Engineer: A phenylalanine juts from a helix at this site on our target, a DUF2383 domain-containing protein from Salinimicrobium. The binder is a nanobody, numbered sequentially along its chain.

Target: MNHSKIRERSLRQLLEDNFKVARHCRKIAEHVIDASLKYYFQNIASRRSQFAMEIAEEISYYGGKEPYMSSSSYDRNRMETGIDDQAAAIKKALKIHKESLQSYQDALCRIHEGSCREILLRHKAFIENAIFELKSIKTLLKYVPTNTRNSSKERAI

Starting nanobody: QVQLVESGGGLVQAGGSLRLSCAASGATDGLYSVTWFRQAPGKEREFVAAVFLSSGLKTYLPSVKGRFTISRDNAKNTVYLQMSSLKPEDTAVYYCGGTDPDEEEDDNVPSYWGQGTQVTVSS

Folding the sequences together gives this model.
Amino acid sequence: MNHSKIRERSLRQLLEDNFKVARHCRKIAEHVIDASLKYYFQNIASRRSQFAMEIAEEISYYGGKEPYMSSSSYDRNRMETGIDDQAAAIKKALKIHKESLQSYQDALCRIHEGSCREILLRHKAFIENAIFELKSIKTLLKYVPTNTRNSSKERAI
Amino acid sequence: QVQLVESGGGLVQAGGSLRLSCAASGATDGLYSVTWFRQAPGKEREFVAAVFLSSGLKTYLPSVKGRFTISRDNAKNTVYLQMSSLKPEDTAVYYCGGTDPDEEEDDNVPSYWGQGTQVTVSS
């Protein structure tokens, strides 16, 4: 497979991954009660959607035929059953971001030059910071006193 | 390396207010979050409030939400904890902790700690 096709395949995978992360974070924002954390996930969702659009523009710049693929049904049903407290939401978000970081690292191993590389490095820096923040939130939950309720929904910041 | 210094503690009546400061100095561009913790005698250290410096996200212990506000002044490299409607159970030594990245561990425990400032809330 030539370098142009490898680049396009990598970019299309990242496009799809960014929409996936955006949808997961949007669903997390719908379920969290804390206003600051809700806004935080809404912002991530917005930024990851913007990343997808930037990648779609790069695909078109290199003569790609389908600038982006977005399927609203791709991940719709998974988040409705998996989020029942803030701790679970943070763990899910962290997992998704670590997978996304790995996808960016893999793409950057294949893409060595050009404006798309610089765009991917900027995206990677955002993802790395999000992972740091999510890890910190997860750690802070360990410093919340145990309460008398048996509901995991009450373990929150 | 970063140095953190707390100030603003003291004795206050229940229902009163205090403002704590956490002043950062040194290589502060490596500082990614600032968190307030507190520890009462014989109790485990607990989280109170945090601010994440890139996103601006602020998080609070549920029992202090609505009463405490964390904020920052980037020009002074200082993070504040405004405490209001204070209760006797808020009595503790308050510490600020600073976090920088640690990519090899799954935990982001603060790497930098201040010496603490005493807050005492009387009935």
């Amino acid at each position: 497979m030539n370098h142009s096709k490898i680049r396009e395949r990598s970019l299309r995978q990242l496009l799809e991954d960014n929409f996936k992360v955006a949808r997961h974070c949007r669903k997390i924002a719908e379920h969290v009660i804390d206003a600051s954390l809700k806004y935080y996930f809404q912002n991530i969702a917005s930024r990851r959607s913007q990343f997808a659009m930037e990648i779609a523009e790069e695909i078109s710049y290199y003569g790609g035929k389908e600038p982006y693929m977005s399927s609203s049904s791709y991940d719709r049903n998974r988040m409705e059953t998996g989020i029942d407290d803030q701790a679970a939401a943070i763990k899910k978000a962290l997992k998704i971001h670590k997978e996304s970081l790995q996808s960016y690292q893999d793409a950057l191993c294949r893409i060595h030059e050009g404006s798309c590389r610089e765009i991917l490095l900027r995206h990677k820096a955002f993802i790395e910071n999000a992972i740091f923040e999510l890890k910190s939130i997860k750690t802070l939950l360990k410093y919340v006193p145990t309460n008398t309720r048996n509901s995991s929904k009450e373990r929150a910041i | 390396q970063v140095q953190l210094v707390e100030s603003g503690g003291g004795l206050v009546q229940a229902g009163g207010s205090l403002r704590l400061s956490c002043a950062a100095s040194g290589a502060t561009d490596g500082l990614y979050s600032v968190t307030w913790f507190r520890q009462a005698p014989g109790k485990e250290r607990e989280f109170v409030a945090a601010v994440f410096l890139s996103s601006g996200l602020k998080t609070y212990l549920p029992s202090v939400k609505g009463r405490f506000t964390i904020s920052r002044d980037n020009a002074k490299n200082t993070v504040y904890l405004q405490m209001s409607s204070l209760k006797p159970e808020d009595t503790a030594v308050y510490y600020c902790g600073g976090t920088d990245p640690d990519e090899e561990e799954d935990d982001n425990v603060p790497s930098y700690w201040g010496q603490g400032t005493q807050v005492t809330v009387s009935s």

How do they meet?

Analyst: That phenylalanine is the target's F132, and the binder's Y32, T99 and N108 lie against it. CDR2 spans the target's L37, Y40 and I137, while the framework covers L140 and Y143. Every structure and outcome here is computed, with no laboratory measurement behind it.

Engineer: Each step mutates the template, the best binder so far. What about L57P in CDR2 with N108D in CDR3?

Analyst: The predicted effect is strongly negative, with no reliable pose. L57 rests on the target's S36, L37, Y40 and I137, and N108 hydrogen-bonds to S136 and the F132 backbone. Proline may distort CDR2, and aspartate cannot donate hydrogen bonds as an amide does.

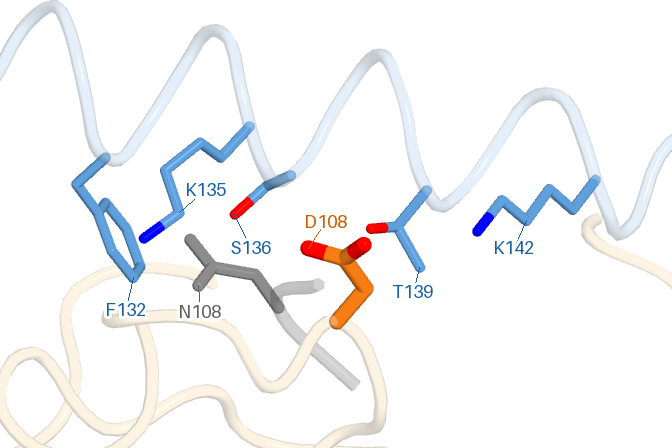
N108D overlaid on the earlier pose near the target's F132, K135, S136 and T139, with the old side chain gray, the new orange and target residues blue. Throughout, dashed lines are the polar contacts of just the one model drawn; the discussion ignores those that don't recur across predictions.

Engineer: And S33R in CDR1, T59S in CDR2 and V109T in CDR3?

Analyst: Strongly negative, and the placement becomes uncertain. In the template, S33 grazes the target's F132, V109 brushes T139 and Y143, and T59 meets I157. Arginine may crowd F132, while serine drops a methyl group beside I157.

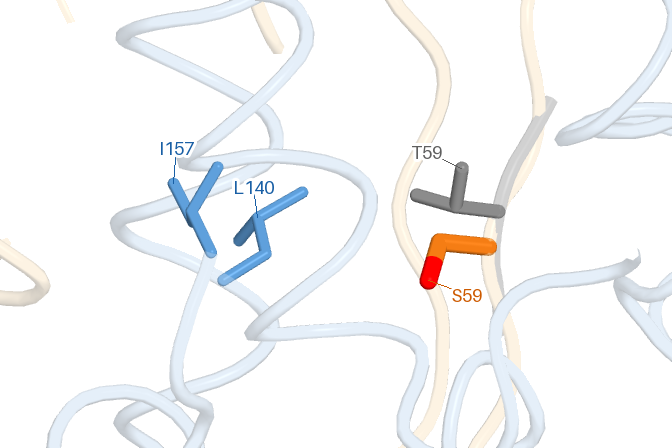
T59S with the target's L140 and I157.

Engineer: What do Y32I, T99N and E103M do?

Analyst: They have a large negative predicted effect, leaving no dependable complex. Y32 in CDR1 and T99 in CDR3 both touch the target's F132, whereas E103 hardly reaches K135. A more polar asparagine may suit that ring poorly, though the mutations cannot be separated.

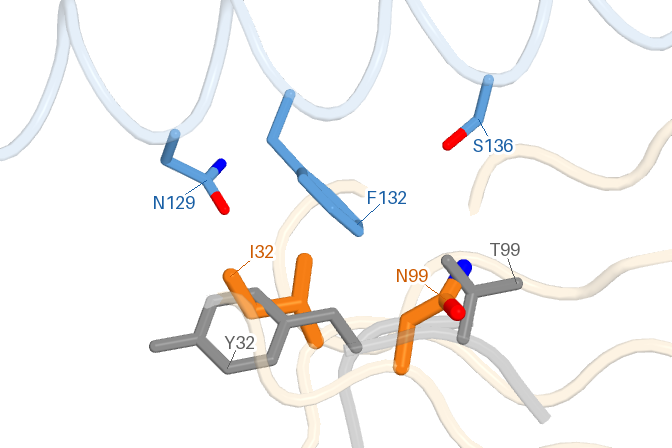
Y32I and T99N with the target's N129, F132 and S136.

Engineer: Suppose we take T35V, F52W and D102I.

Analyst: The prediction is sharply negative, without a trustworthy pose. T35 in CDR1 meets the target's L140, F52 in CDR2 nestles against E133, S136 and I137, and D102 in CDR3 has a backbone hydrogen bond to K135. Tryptophan may be too large for F52's space.

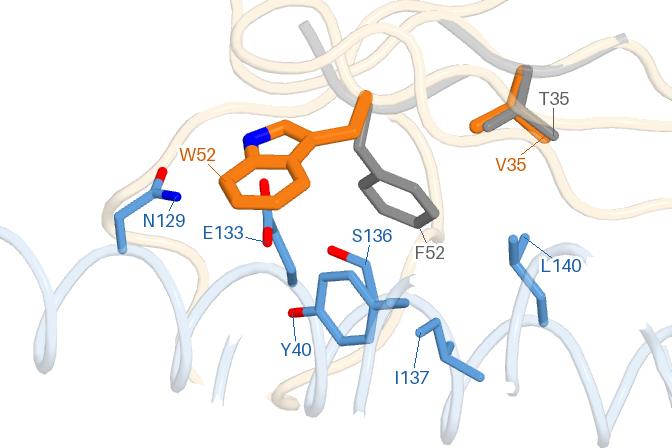
F52W and T35V overlaid on the earlier pose near the target's E133, S136, I137 and L140.

Engineer: How about F52L with N108Q?

Analyst: The predicted effect is negative. Leucine keeps the same target neighbours as F52, but the longer glutamine loses N108's hydrogen bonds to S136 and F132. The framework gains contact with the target's V144, while T35 and F37 leave L140. Amide reach may matter here, but leucine could share responsibility.

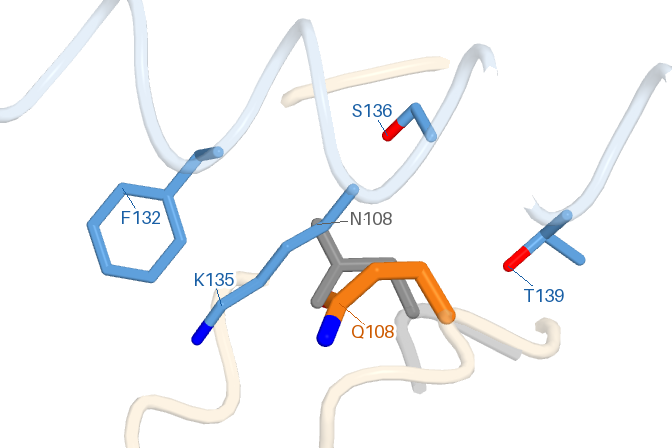
N108Q with the target's F132, K135, S136 and T139.

Engineer: What follows from Y32S, F52W and L57F?

Analyst: A strongly negative prediction, with no credible docking. Serine removes the ring that meets the target's F132, and both CDR2 side chains grow beside I137, where they may crowd each other.

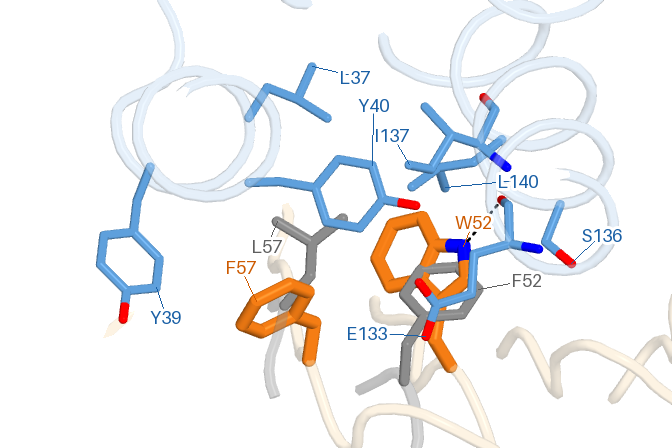
F52W and L57F with the target's L37, Y40, E133, S136 and I137.

Engineer: Now Y32L, with E105D and V109P in CDR3?

Analyst: The predicted effect is positive, and this becomes the template. L32 keeps the target's F132 and adds E133, while E103 also reaches F132. D105 retains the backbone hydrogen bond to K135, and P109, like valine, only skims T139. T99 leaves F132, and the S54 bond to N129 and D106 salt bridge to K138 disappear. Leucine may fit the ring well and proline may stiffen the loop, but neither is tested alone.

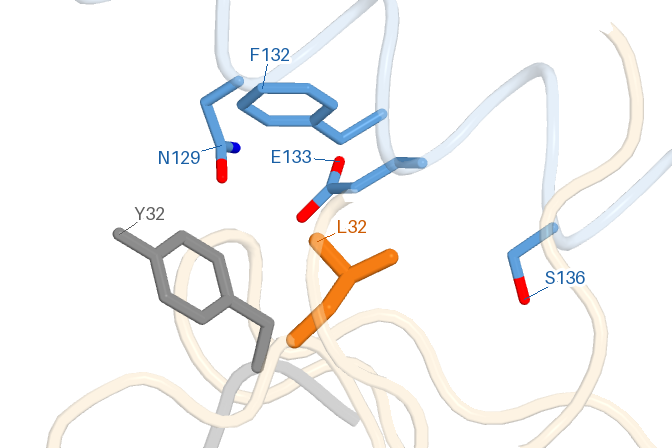
Y32L with the target's N129, F132, E133 and S136.

Engineer: What happens with T35V, L57V and D102I?

Analyst: The outcome is heavily negative. The pose shifts, and none of the new residues keeps a steady contact, where the old ones met the target's L140, the L37 and Y40 patch, and K135. The binder's S55 also leaves Y40. Valine may be too short at 57, although T35V and D102I also shared an earlier negative step.

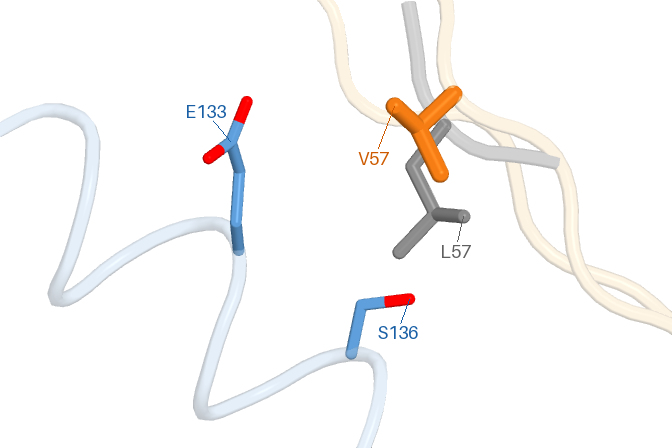
L57V near the target's E133 and S136, with the old binder overlaid on the new pose.

Engineer: And E104V with D107G, both in CDR3?

Analyst: Together they have a positive predicted effect, and both join the template. E104 had no stable partner, whereas valine lies against the target's K135. Glycine gives up the salt bridge to K142; D106 loses its own to K98, and D105 its backbone bond to K135. Nonpolar contact along the lysine, or a freer backbone, may outweigh those losses.

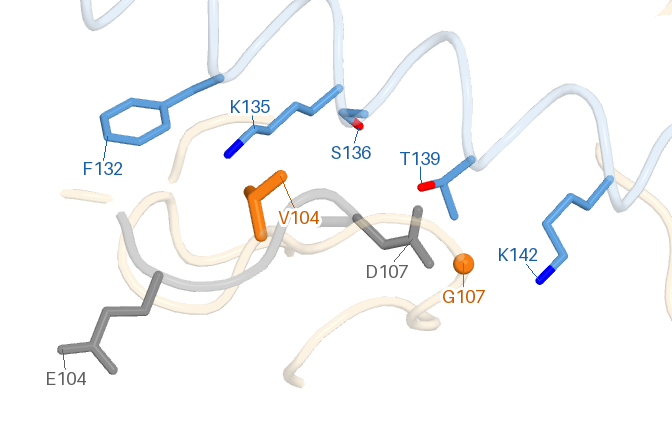
D107G and E104V near the target's K135, T139 and K142, with the old binder overlaid on the new pose.

Engineer: What about A50E and F52I in CDR2, plus N108W?

Analyst: The predicted effect is strongly negative, and no firm pose emerges. A50 sits at the edge of the target's L140, an awkward place for a charge. Isoleucine replaces F52's flat ring against S136 and I137. N108 by now only grazes T139, so its original hydrogen bonds cannot explain this result.

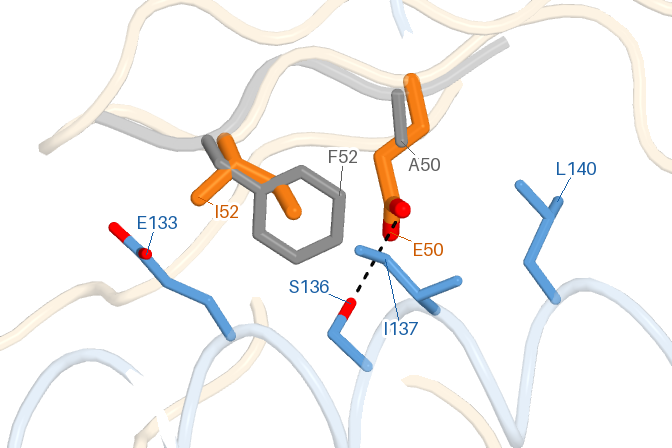
F52I and A50E with the target's E133, S136, I137 and L140.

Engineer: How do D29S in CDR1, L53F in CDR2 and T99L fare?

Analyst: The prediction is positive, and all three carry forward. Positions 29 and 53 have no lasting target contact before or after. T99 had lost its contact, but leucine reaches the target's F132, S136 and L140. S33 now meets F132, L32 leaves E133, and V104 and G107 gain backbone hydrogen bonds to T139 and Y143. Filling the space between F132 and L140 is a plausible explanation, though T99L is not isolated.

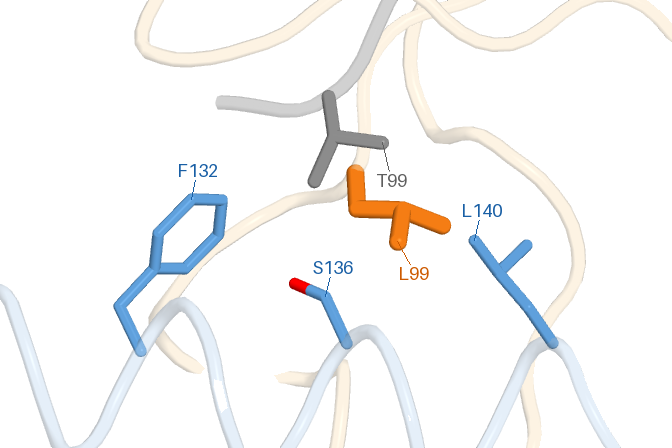
T99L with the target's F132, S136 and L140.

Engineer: Consider S33G, F52Y and S55P.

Analyst: The predicted effect is large and negative, with the pose unresolved. Glycine removes the side chain touching the target's F132, and tyrosine adds a hydroxyl in a probably snug space. S55 in CDR2 touches Y40 and bonds to E133 through both side chain and backbone; proline has neither a hydroxyl nor a backbone NH.

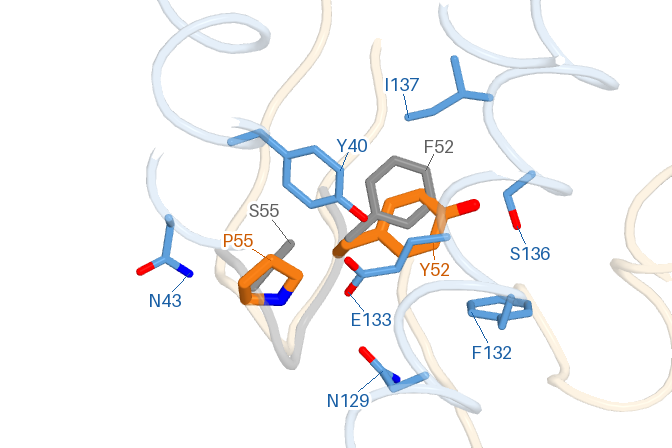
F52Y and S55P overlaid on the earlier pose near the target's Y40, E133, S136 and I137.

Engineer: What about L57I, K58I and V104W?

Analyst: Negative, in the prediction. I57 holds the target's Y40 and I137 but loses S36 and L37, suggesting that leucine's shape matters. Its CDR2 neighbour at 58 just brushes S36 either way. W104 moves to T139 and Y143, giving up valine's backbone bond and its place on K135 and S136, which P101 takes. L99 also leaves F132.

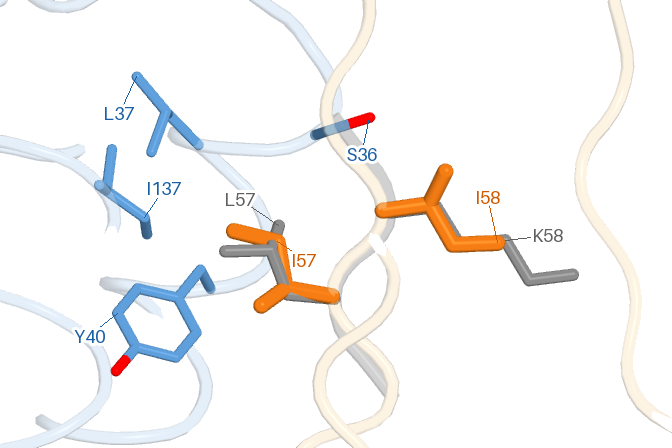
L57I and K58I with the target's S36, L37, Y40 and I137.

Engineer: And S54G in CDR2, with E103D and D106S?

Analyst: The predicted effect is neutral, so the template stays. S54 has regained its hydrogen bond to the target's N129, and glycine removes it. Position 103 has no steady partner either way, 106 loses a faint touch on K142, and V104 gains F132. These side chains seem dispensable, unless their effects cancel.

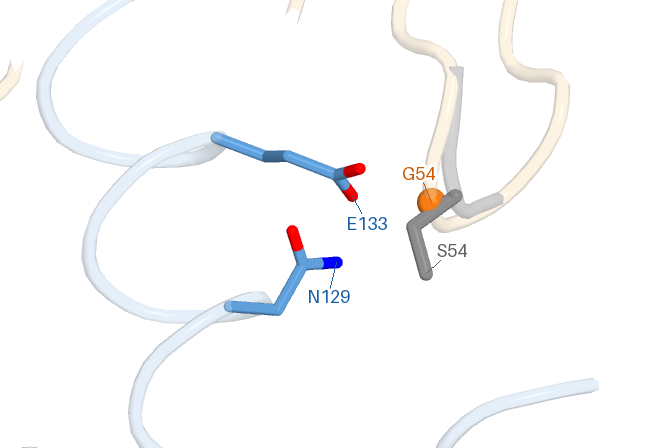
S54G with the target's N129 and E133.

Engineer: What do S55G, D105Q and G107R give?

Analyst: A strongly negative predicted effect, with no convincing pose. Glycine removes S55's hydroxyl from the target's E133. Glutamine cannot keep the salt bridges D105 now makes with K98 and K135. Arginine adds positive charge near those lysines and K142, and may disturb G107's backbone bond to Y143.

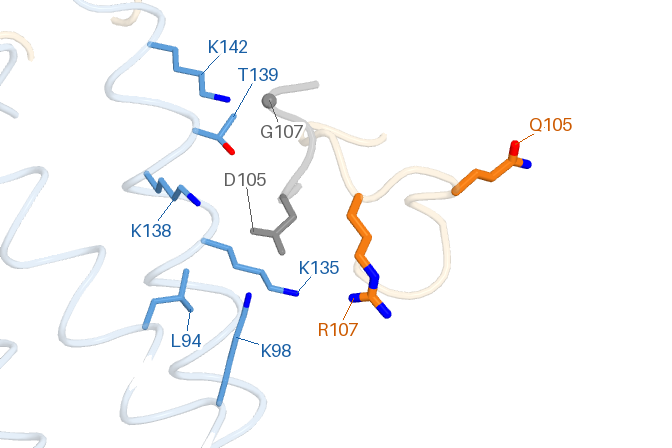
D105Q and G107R overlaid on the earlier pose near the target's K98, K135, K138 and K142.

Engineer: Which design is best overall?

Analyst: The template carrying D29S, Y32L, L53F, T99L, E104V, E105D, D107G and V109P. Its predicted effect relative to the start is strongly positive, and its modelled interface is confident.

Final nanobody: QVQLVESGGGLVQAGGSLRLSCAASGATSGLLSVTWFRQAPGKEREFVAAVFFSSGLKTYLPSVKGRFTISRDNAKNTVYLQMSSLKPEDTAVYYCGGLDPDEVDDGNPPSYWGQGTQVTVSS

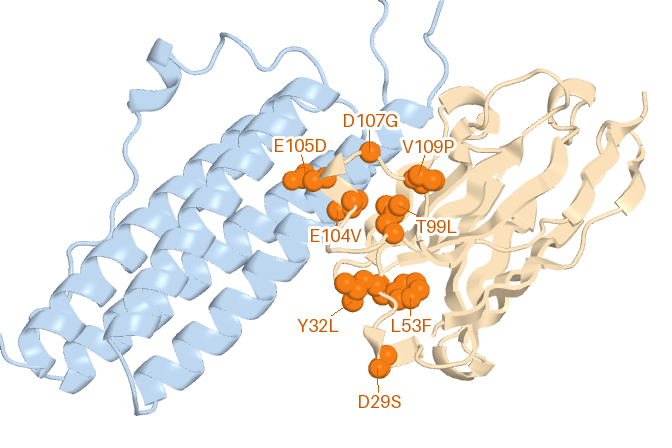
The final complex, target pale blue and binder pale orange, with side chains that differ from the start as orange spheres.

Engineer: So what does this target want from a binder?

Analyst: The predictions favor nonpolar cover for the target's F132 and L140, supplied by leucines at 32 and 99, with framework F37 and F47 over L140 and Y143. In CDR2 they favor keeping F52 against I137, L57 against L37 and Y40, and S55's hydroxyl beside E133. In CDR3 they favor a compact valine at 104, an acid at 105 facing K98 and K135, and glycine at 107, whose backbone bonds to Y143.

They argue against reshaping 52 or 57, proline at 55 or 57, charge at 50, bulk at 104 and arginine near the target's lysines. Every step combines mutations, so each preference remains an inference.